Designing a minibinder against BugD

The target was BugD, a tripartite tricarboxylate transporter substrate binding protein from Rhodospirillales.

Target sequence: MIARRATLGLPLLLATPALAQGTFPTRPISLLIPFAAGGPTDMIGRLLAEGMSKELGQPVAAENVTGAGGTIAAARVAQARPDGYTLLLHHIGLASAATLYRRLPFDIQRGLAPLGVVSQTGMTLVARPDFPAADAAAYLAQIRQRGDELNLGHSGLGGSNQLCALLLQHAAGKSVTNVVFRGSAPAMTELMAGRLDITCDQATVTAPFLRDNRIRGYAVTTPQRVPGLELPTTAELGIPLTMSAWHGLYAAGGTPPEVQQRLARAIRAALHEERLKTRFAETFTTVATDSEADPAHHAAFLASEIERLRPLILAAGQFAD

Starting binder sequence: MSAEERRLRAELRRLERKRERLEERMAVLHANIKSAEDREELDRVIEEAARAYRRSLRIQRQL

Predicted complex (target, then binder):
């Protein structure tokens, strides 16, 4: 009889997850990166993983899980155990996915627990080296006049450069021909070769080529100029295109608040490391502040970005599905 | 939905599949480009992808 009622002790043994919360983490953490190795998200993710590993005392292992503009990786995290051992790094493309995909297998805001914004990067309006525009006004005029005779490259729906391309065409009031590549690097190669006319991509990607005059630059899409990048802002030029390729970390929705806070502290510790700060500065990436690298801030920011982008995406009229 | 609308939507799906195949081909070419002939093939594939996209846009404007 007592041995059978020891099965009533199974709930107490199953309550050992509460002890595991007090000792989180006790094993390696997976960090999913939804884009190709070698890109800006990959660079940010691996620097964060290194710094978070040191703070947490457990490996944070980055892996690339590509596809569907990052929604494959996001869905995997949303469907993972809500225990903090499976994380997503994603950019503004997660916010745009709420509208670009009319059918997702998970709810972005309920299925993911924001842990903190980690970085901000401006997008750059750029063109092939011999593009016949002297300034941003002429750049837009080329788009308006030539339309689908111009080839614009990007990395497909859900990429930050795709979102920028969509917003640029909306701001110009004219569609161009979009050509999709597997990542920023091949699109940049074809821009320099002249097979693409224009693109809009992160300053992280474009700045080295701008410095070497291998491409032409016209504007940056941030409210303020980016130090070291000699481009006017779209705001200064009266172009209605404001965008940052911000990045944030997510756990599965339902992850306990104390686990979220432990992870947020690890994120902030990683963002304070001099190696990370140096690498971000070299790539025109702004390190998030401690107040931005916070679950509540990130949740509000994500919601605000979804609402801001929705009418712009709907006006453009192109959906992933 | 009209028969014309069904035909146009079927053509959009066909063009989408075509663009996906061309994207995969471009990725292979970018990873393995070794010759002038490879470069010329990449140029042709990019142009074909651009044409497929423009056809998709024209069809979408009709719907």

All structures and shifts in binding described here were predicted by computation, and none was confirmed by measurement.

1. The first round combined Met26Pro in the binder's first helix with Leu42Val in its second. Met26 had rested against target Val179, while Leu42 had only grazed target Glu190. The predicted affinity conferred by the pair trailed far behind that of the starting binder, which remained the working design. The variant could not be placed reliably on the target. Proline lacks the backbone hydrogen that helical bonding needs, so it may have distorted the helix as well as removing methionine's contact, although the valine could share the blame.

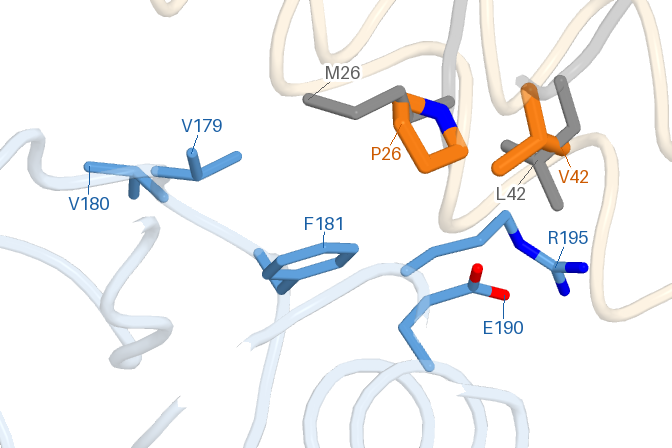
Met26Pro and Leu42Val near target Val179, Val180, Phe181, Glu190 and Arg195, with old side chains in gray, new ones in orange and target residues in blue. Each close-up shows one of several predicted models, with close polar atoms joined by dashes; the text goes by what most predictions agree on, which may be fewer bonds.

2. Tyr53Thr replaced a ring on the binder's second helix that had lain against target strand residues Thr177 and Asn178. Set against the working design, the variant was predicted to bind far more weakly, and it was dropped. No dependable bound arrangement emerged. Threonine keeps a hydroxyl but is much shorter and less comfortable in a helix, so it probably could not cover the strand as tyrosine had.

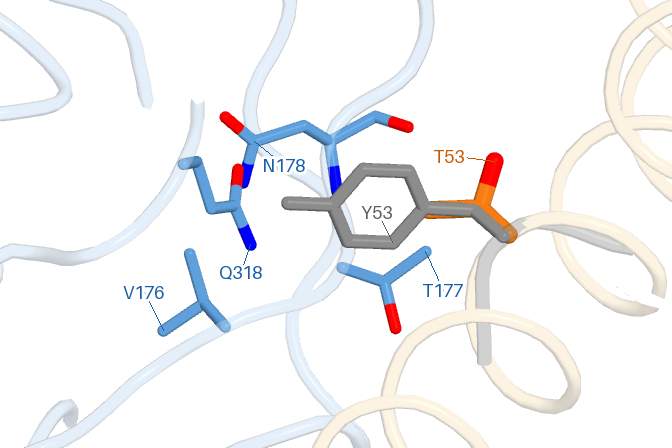
Tyr53Thr, overlaid on the earlier design's pose, beside target Val176, Thr177, Asn178 and Gln318.

3. This round paired Ala27Phe in the first helix with Asp43Gln in the second. Ala27 had touched target Arg182, and Asp43 had formed a salt bridge with target Arg195 while sitting near the like charge of target Glu190. In terms of predicted binding, the changes left the binder about on par with the working design, and neither was kept. Phe27 still met Arg182, and Gln43 leaned on Arg195 without the salt bridge. Elsewhere, binder Leu42 settled against Glu190 and binder Arg54 gained a hydrogen bond to target Thr177. Neutralizing position 43 removed both an attraction and a repulsion, which may have roughly cancelled.

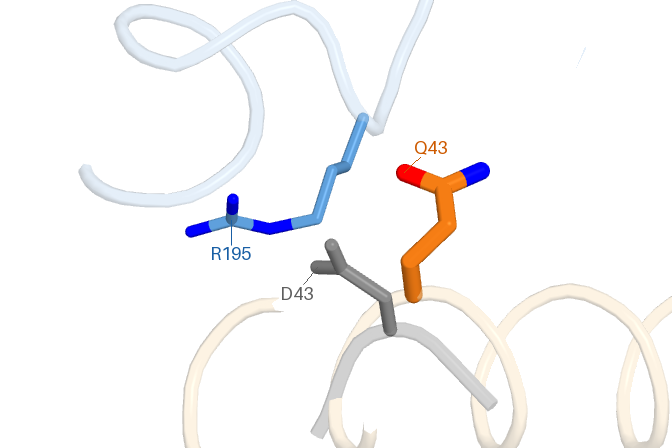
Asp43Gln beside target Arg195.

4. Ile46Ser and Tyr53Trp both altered the second helix, where Ile46 had contacted target Phe181 and Glu190, and Tyr53 had covered target Thr177 and Asn178. The computed call was far worse, and the working design stood. The modelling found no convincing way to seat the variant. Serine likely gave up nonpolar contact with Phe181, and tryptophan may have been too bulky for tyrosine's place, but the two effects could not be separated.

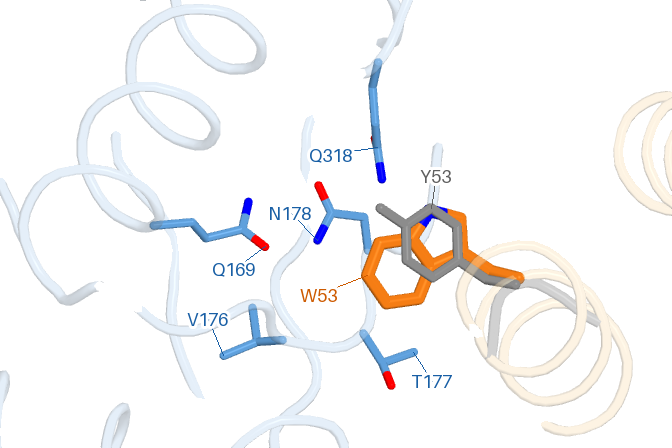
Tyr53Trp, superimposed on the earlier design's pose, with target Gln169, Val176, Thr177, Asn178 and Gln318.

5. Ile46Asp came with Arg54Val, also in the second helix. Ile46 had sat against target Phe181 and Glu190, and Arg54 against target Asp148 and Thr177. Checked in silico, the pair looked like a large downgrade and was discarded. The variant's position on the target was uncertain. Aspartate would bring a negative charge toward Glu190, while valine would remove a positive one near Asp148, and either could plausibly have hurt.

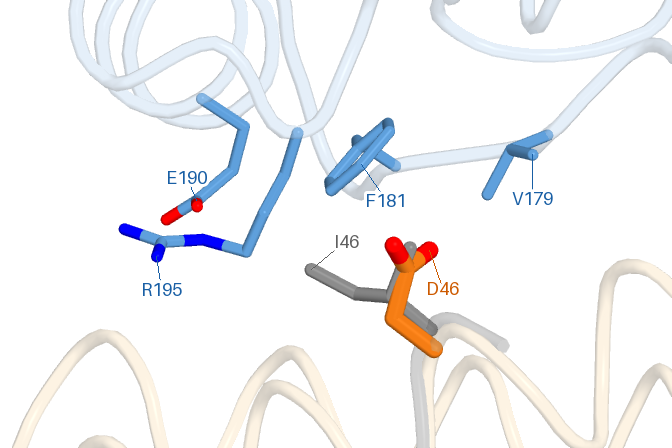
Ile46Asp, laid over the earlier design's pose, among target Val179, Phe181, Glu190 and Arg195.

6. Gln60Arg changed a residue near the end of the second helix that had only brushed target Gln318. Within the binder, this single change greatly increased the predicted affinity, and the variant became the working design. Arg60 now lay against Gln318, in a loop near the target's C-terminus. Arginine's longer side chain probably reached a surface that glutamine could only skim, though this contact alone may not explain so large a gain.

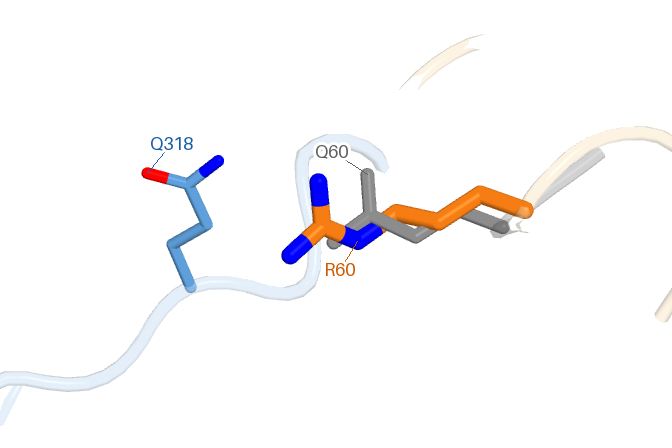
Gln60Arg beside target Gln318.

7. Glu16Tyr and His30Gln were made together in the first helix. Glu16 had no lasting contact with the target, whereas His30 had nestled against target Phe181, Pro186 and Glu190 and hydrogen-bonded to the last. The predicted affinity of the variant fell far below that of the working design, so it was set aside. Tyr16 found no steady partner. Gln30 kept the hydrogen bond and the Pro186 contact but no longer packed against Phe181 or Glu190, and binder Arg60 came away from target Gln318. The histidine ring's packing may therefore have mattered beyond its hydrogen bond, although His30Gln was not tested alone.

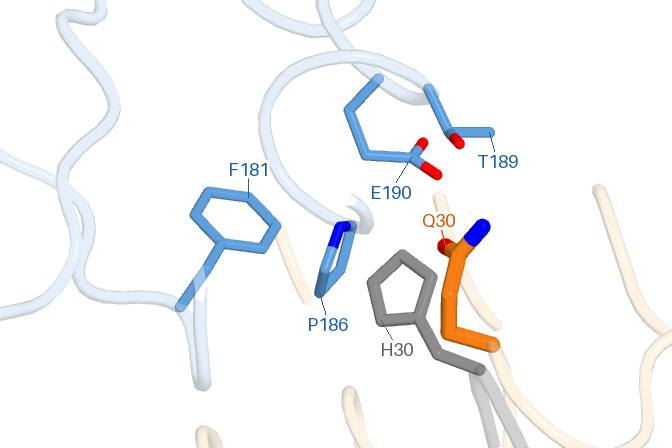
His30Gln with target Phe181, Pro186, Thr189 and Glu190.

8. This round combined Arg19His in the first helix with Tyr53Phe, Arg54Leu and Arg60Tyr in the second. Arg19 had no regular partner on the target. Tyr53 had touched target Thr177 and Asn178, Arg54 had met target Asp148 and Thr177, and Arg60 had reached target Gln318. Compared with the working design, the variant was expected to bind much more weakly and was not kept. It yielded no trustworthy model of the complex. Losing the arginine gained in round 6 was one plausible cause, but the changes also removed other positive charges and tyrosine's hydroxyl.

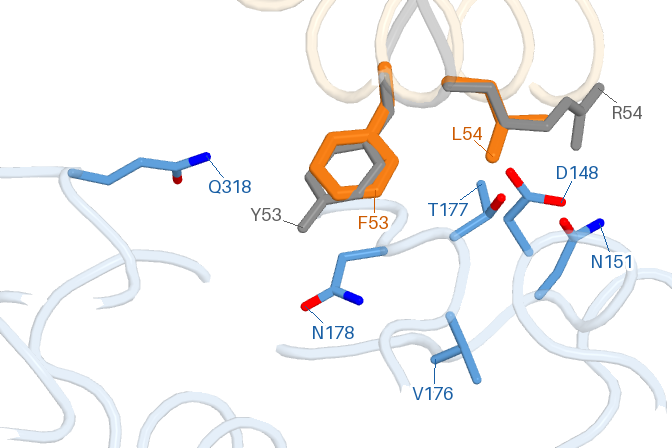
Tyr53Phe and Arg54Leu, overlaid on the earlier design's pose, near target Asp148, Asn151, Thr177 and Asn178.

9. Glu24Met in the first helix accompanied Arg39Ser, Leu42Ala and Ala50Asp in the second. Glu24 had formed a salt bridge with target Arg182, and Arg39 another with target Glu190, despite the nearby positive charge of target Arg195. Leu42 had skimmed Glu190, and Ala50 had lain just within reach of target Asn151, Thr177 and Val179. For binding the target, these changes were predicted to make the binder far inferior, and the working design was retained. No clear binding geometry was found. Removing both salt bridges may have been costly, as may crowding a charged aspartate against the target's strands.

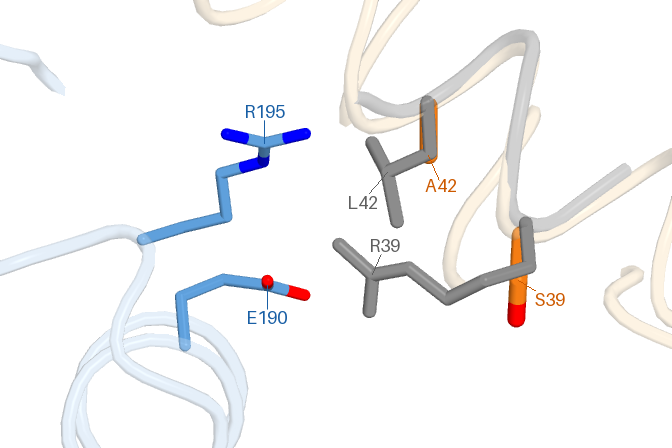
Arg39Ser and Leu42Ala, superimposed on the earlier design's pose, beside target Glu190 and Arg195.

10. Ala36Pro, Tyr53Phe, Ser56Thr and Arg60Gln all fell in the second helix. Ala36 and Ser56 had no persistent target contacts, while Tyr53 had rested on target Thr177 and Asn178, and Arg60 on target Gln318. The predicted verdict was far worse, and none of the changes was carried forward. Where the variant would sit remained unresolved. Arg60Gln reversed the large gain of round 6 and could explain the decline, so the round said little about the other changes individually.

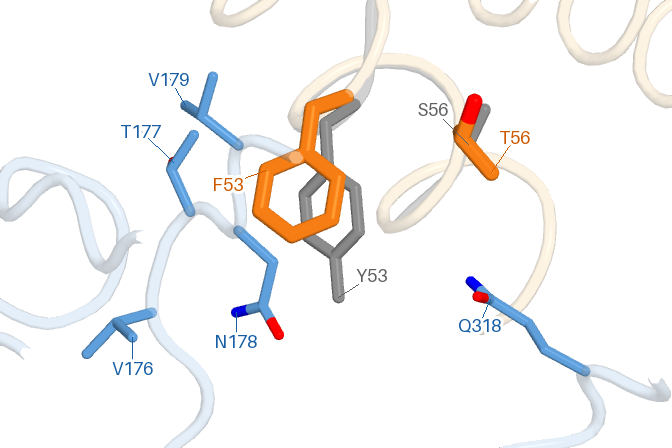
Tyr53Phe and Ser56Thr, laid over the earlier design's pose, with target Val176, Thr177, Asn178, Val179 and Gln318.

11. Glu16Tyr in the first helix was paired this time with Ala49Ser in the second. Glu16 had made no steady contact, and Ala49 had lightly touched target Val179. Checked in silico, the pair looked like an upgrade, and both changes entered the working design. Tyr16 grazed target Leu157, and Ser49 stayed in light contact with Val179. Binder Met26 gained packing against target Phe181, while binder Arg60 lost its packing against target Gln318. A small shift in seating may have helped, but the new side chains' own contacts did not explain the gain. The result also pointed to His30Gln as the likelier source of the loss in round 7.

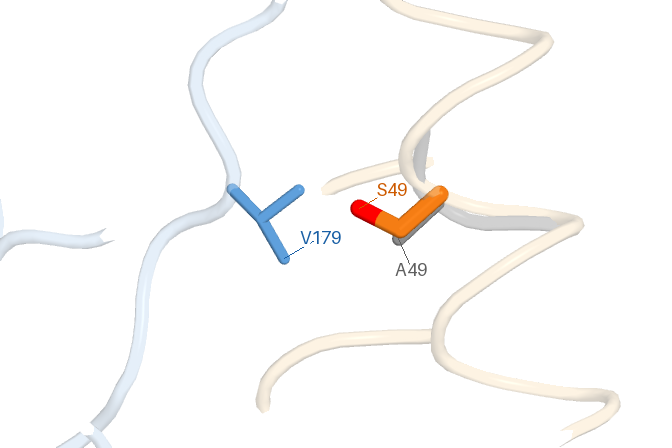
Ala49Ser beside target Val179.

12. Ala27Ser added a hydroxyl to a first-helix residue that had touched target Arg182. The change did not appreciably alter the binder's computed affinity, and alanine was kept. Ser27 met Arg182 just as alanine had. Together with the phenylalanine in round 3, this suggested a tolerant position, perhaps because a flexible arginine in a loop can adjust to different neighbors.

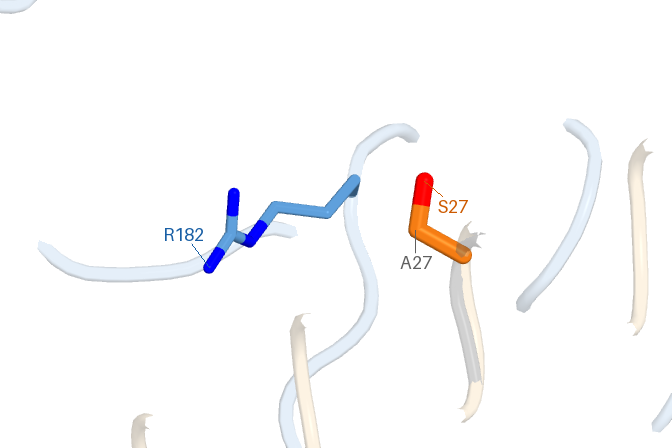
Ala27Ser beside target Arg182.

13. Arg19Ile replaced a first-helix residue that by now made glancing contact with target Gln318. The predicted affinity conferred by Arg19Ile trailed that of the working design by a wide margin, and the variant was dropped. It could not be positioned with any certainty. Losing so faint a contact did not explain the result, although removing a positive charge from an otherwise unchanged helix may have upset its local charge balance.

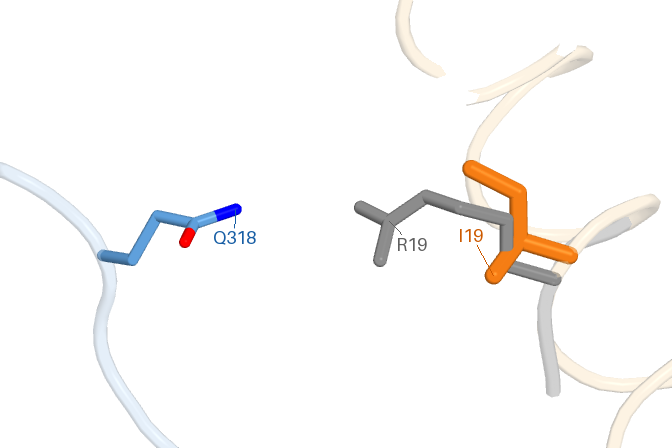
Arg19Ile beside target Gln318.

14. Arg19Ile was combined with Glu23Ala and Glu24Asp in the first helix and Ala36Pro early in the second. Arg19 had brushed target Gln318, and Glu23 had lain against target Val180 while forming a salt bridge with target Arg182. Glu24 had by then only grazed Arg182, and Ala36 had no stable target contact. Against the working design, this variant was predicted to bind more tightly, and it took over. Ile19 and Ala23 both packed against Val180, and Ala23 also met Arg182. That arginine now formed salt bridges with binder Asp24 and Glu20, plus a backbone hydrogen bond with Glu20. Binder Tyr16 settled against Gln318, while Pro36 stayed clear of the target, in a part of a helix where proline is often tolerated. Shrinking residue 23 may have made room for isoleucine at Val180 and offset the charge lost at position 19. That would fit round 13, but no single change could be credited.

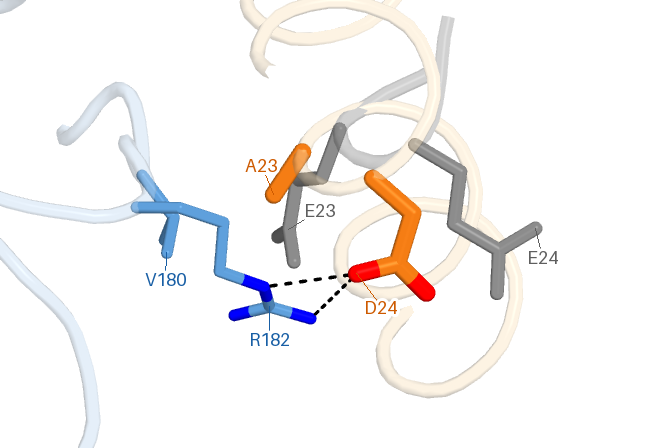
Glu23Ala and Glu24Asp with target Val180 and Arg182.

The best design overall came from round 14 and was predicted to bind far better than the start, with a confidently modelled interface. It carried Glu16Tyr, Arg19Ile, Glu23Ala, Glu24Asp, Ala36Pro, Ala49Ser and Gln60Arg.

Final binder sequence: MSAEERRLRAELRRLYRKIERLADRMAVLHANIKSPEDREELDRVIEESARAYRRSLRIRRQL

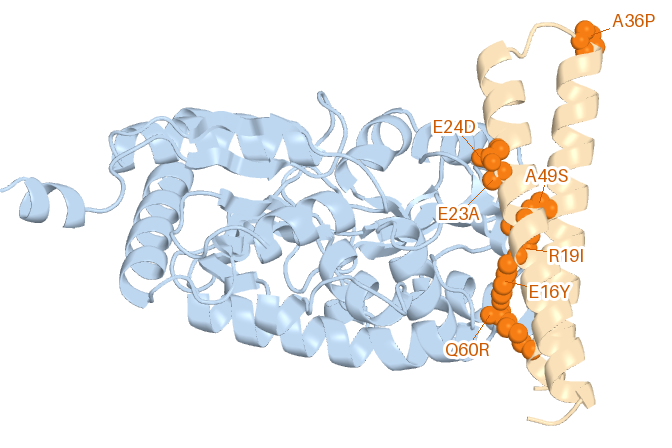
The whole final complex, with the target in pale blue, the binder in pale orange and side chains that differ from the start as orange spheres.

The predictions favored a binder that covered the target strand from Thr177 to Phe181 with largely nonpolar side chains: Ile19 and Ala23 on target Val180, Met26 on target Val179 and Phe181, and Tyr53 on target Thr177 and Asn178. Binder Arg54 and Leu57 extended this surface to target Asp148 and Ser175. Around target Glu190, the favored binder residues were histidine at 30, which offered both a ring and a hydrogen bond, and a hydrophobic isoleucine at 46.

In the best model, opposite charges flanked that surface, with binder Glu20 and Asp24 facing target Arg182, binder Arg39 facing target Glu190, and binder Asp43 facing target Arg195, though this last salt bridge appeared dispensable. Arginine at binder position 60 gave the only predicted gain traceable to a single change. In the final model, both it and binder Tyr16 hydrogen-bonded to the backbone of target Ala316. Binder position 27 seemed to accept small or large side chains.

The predictions disfavored shrinking binder Tyr53 to threonine and introducing Ile19 without its accompanying changes. On the less certain evidence of combined changes, they also argued against a mid-helix proline at 26, glutamine at 30, serine or aspartate at 46, aspartate at 50, and removing the charges at 24 and 39.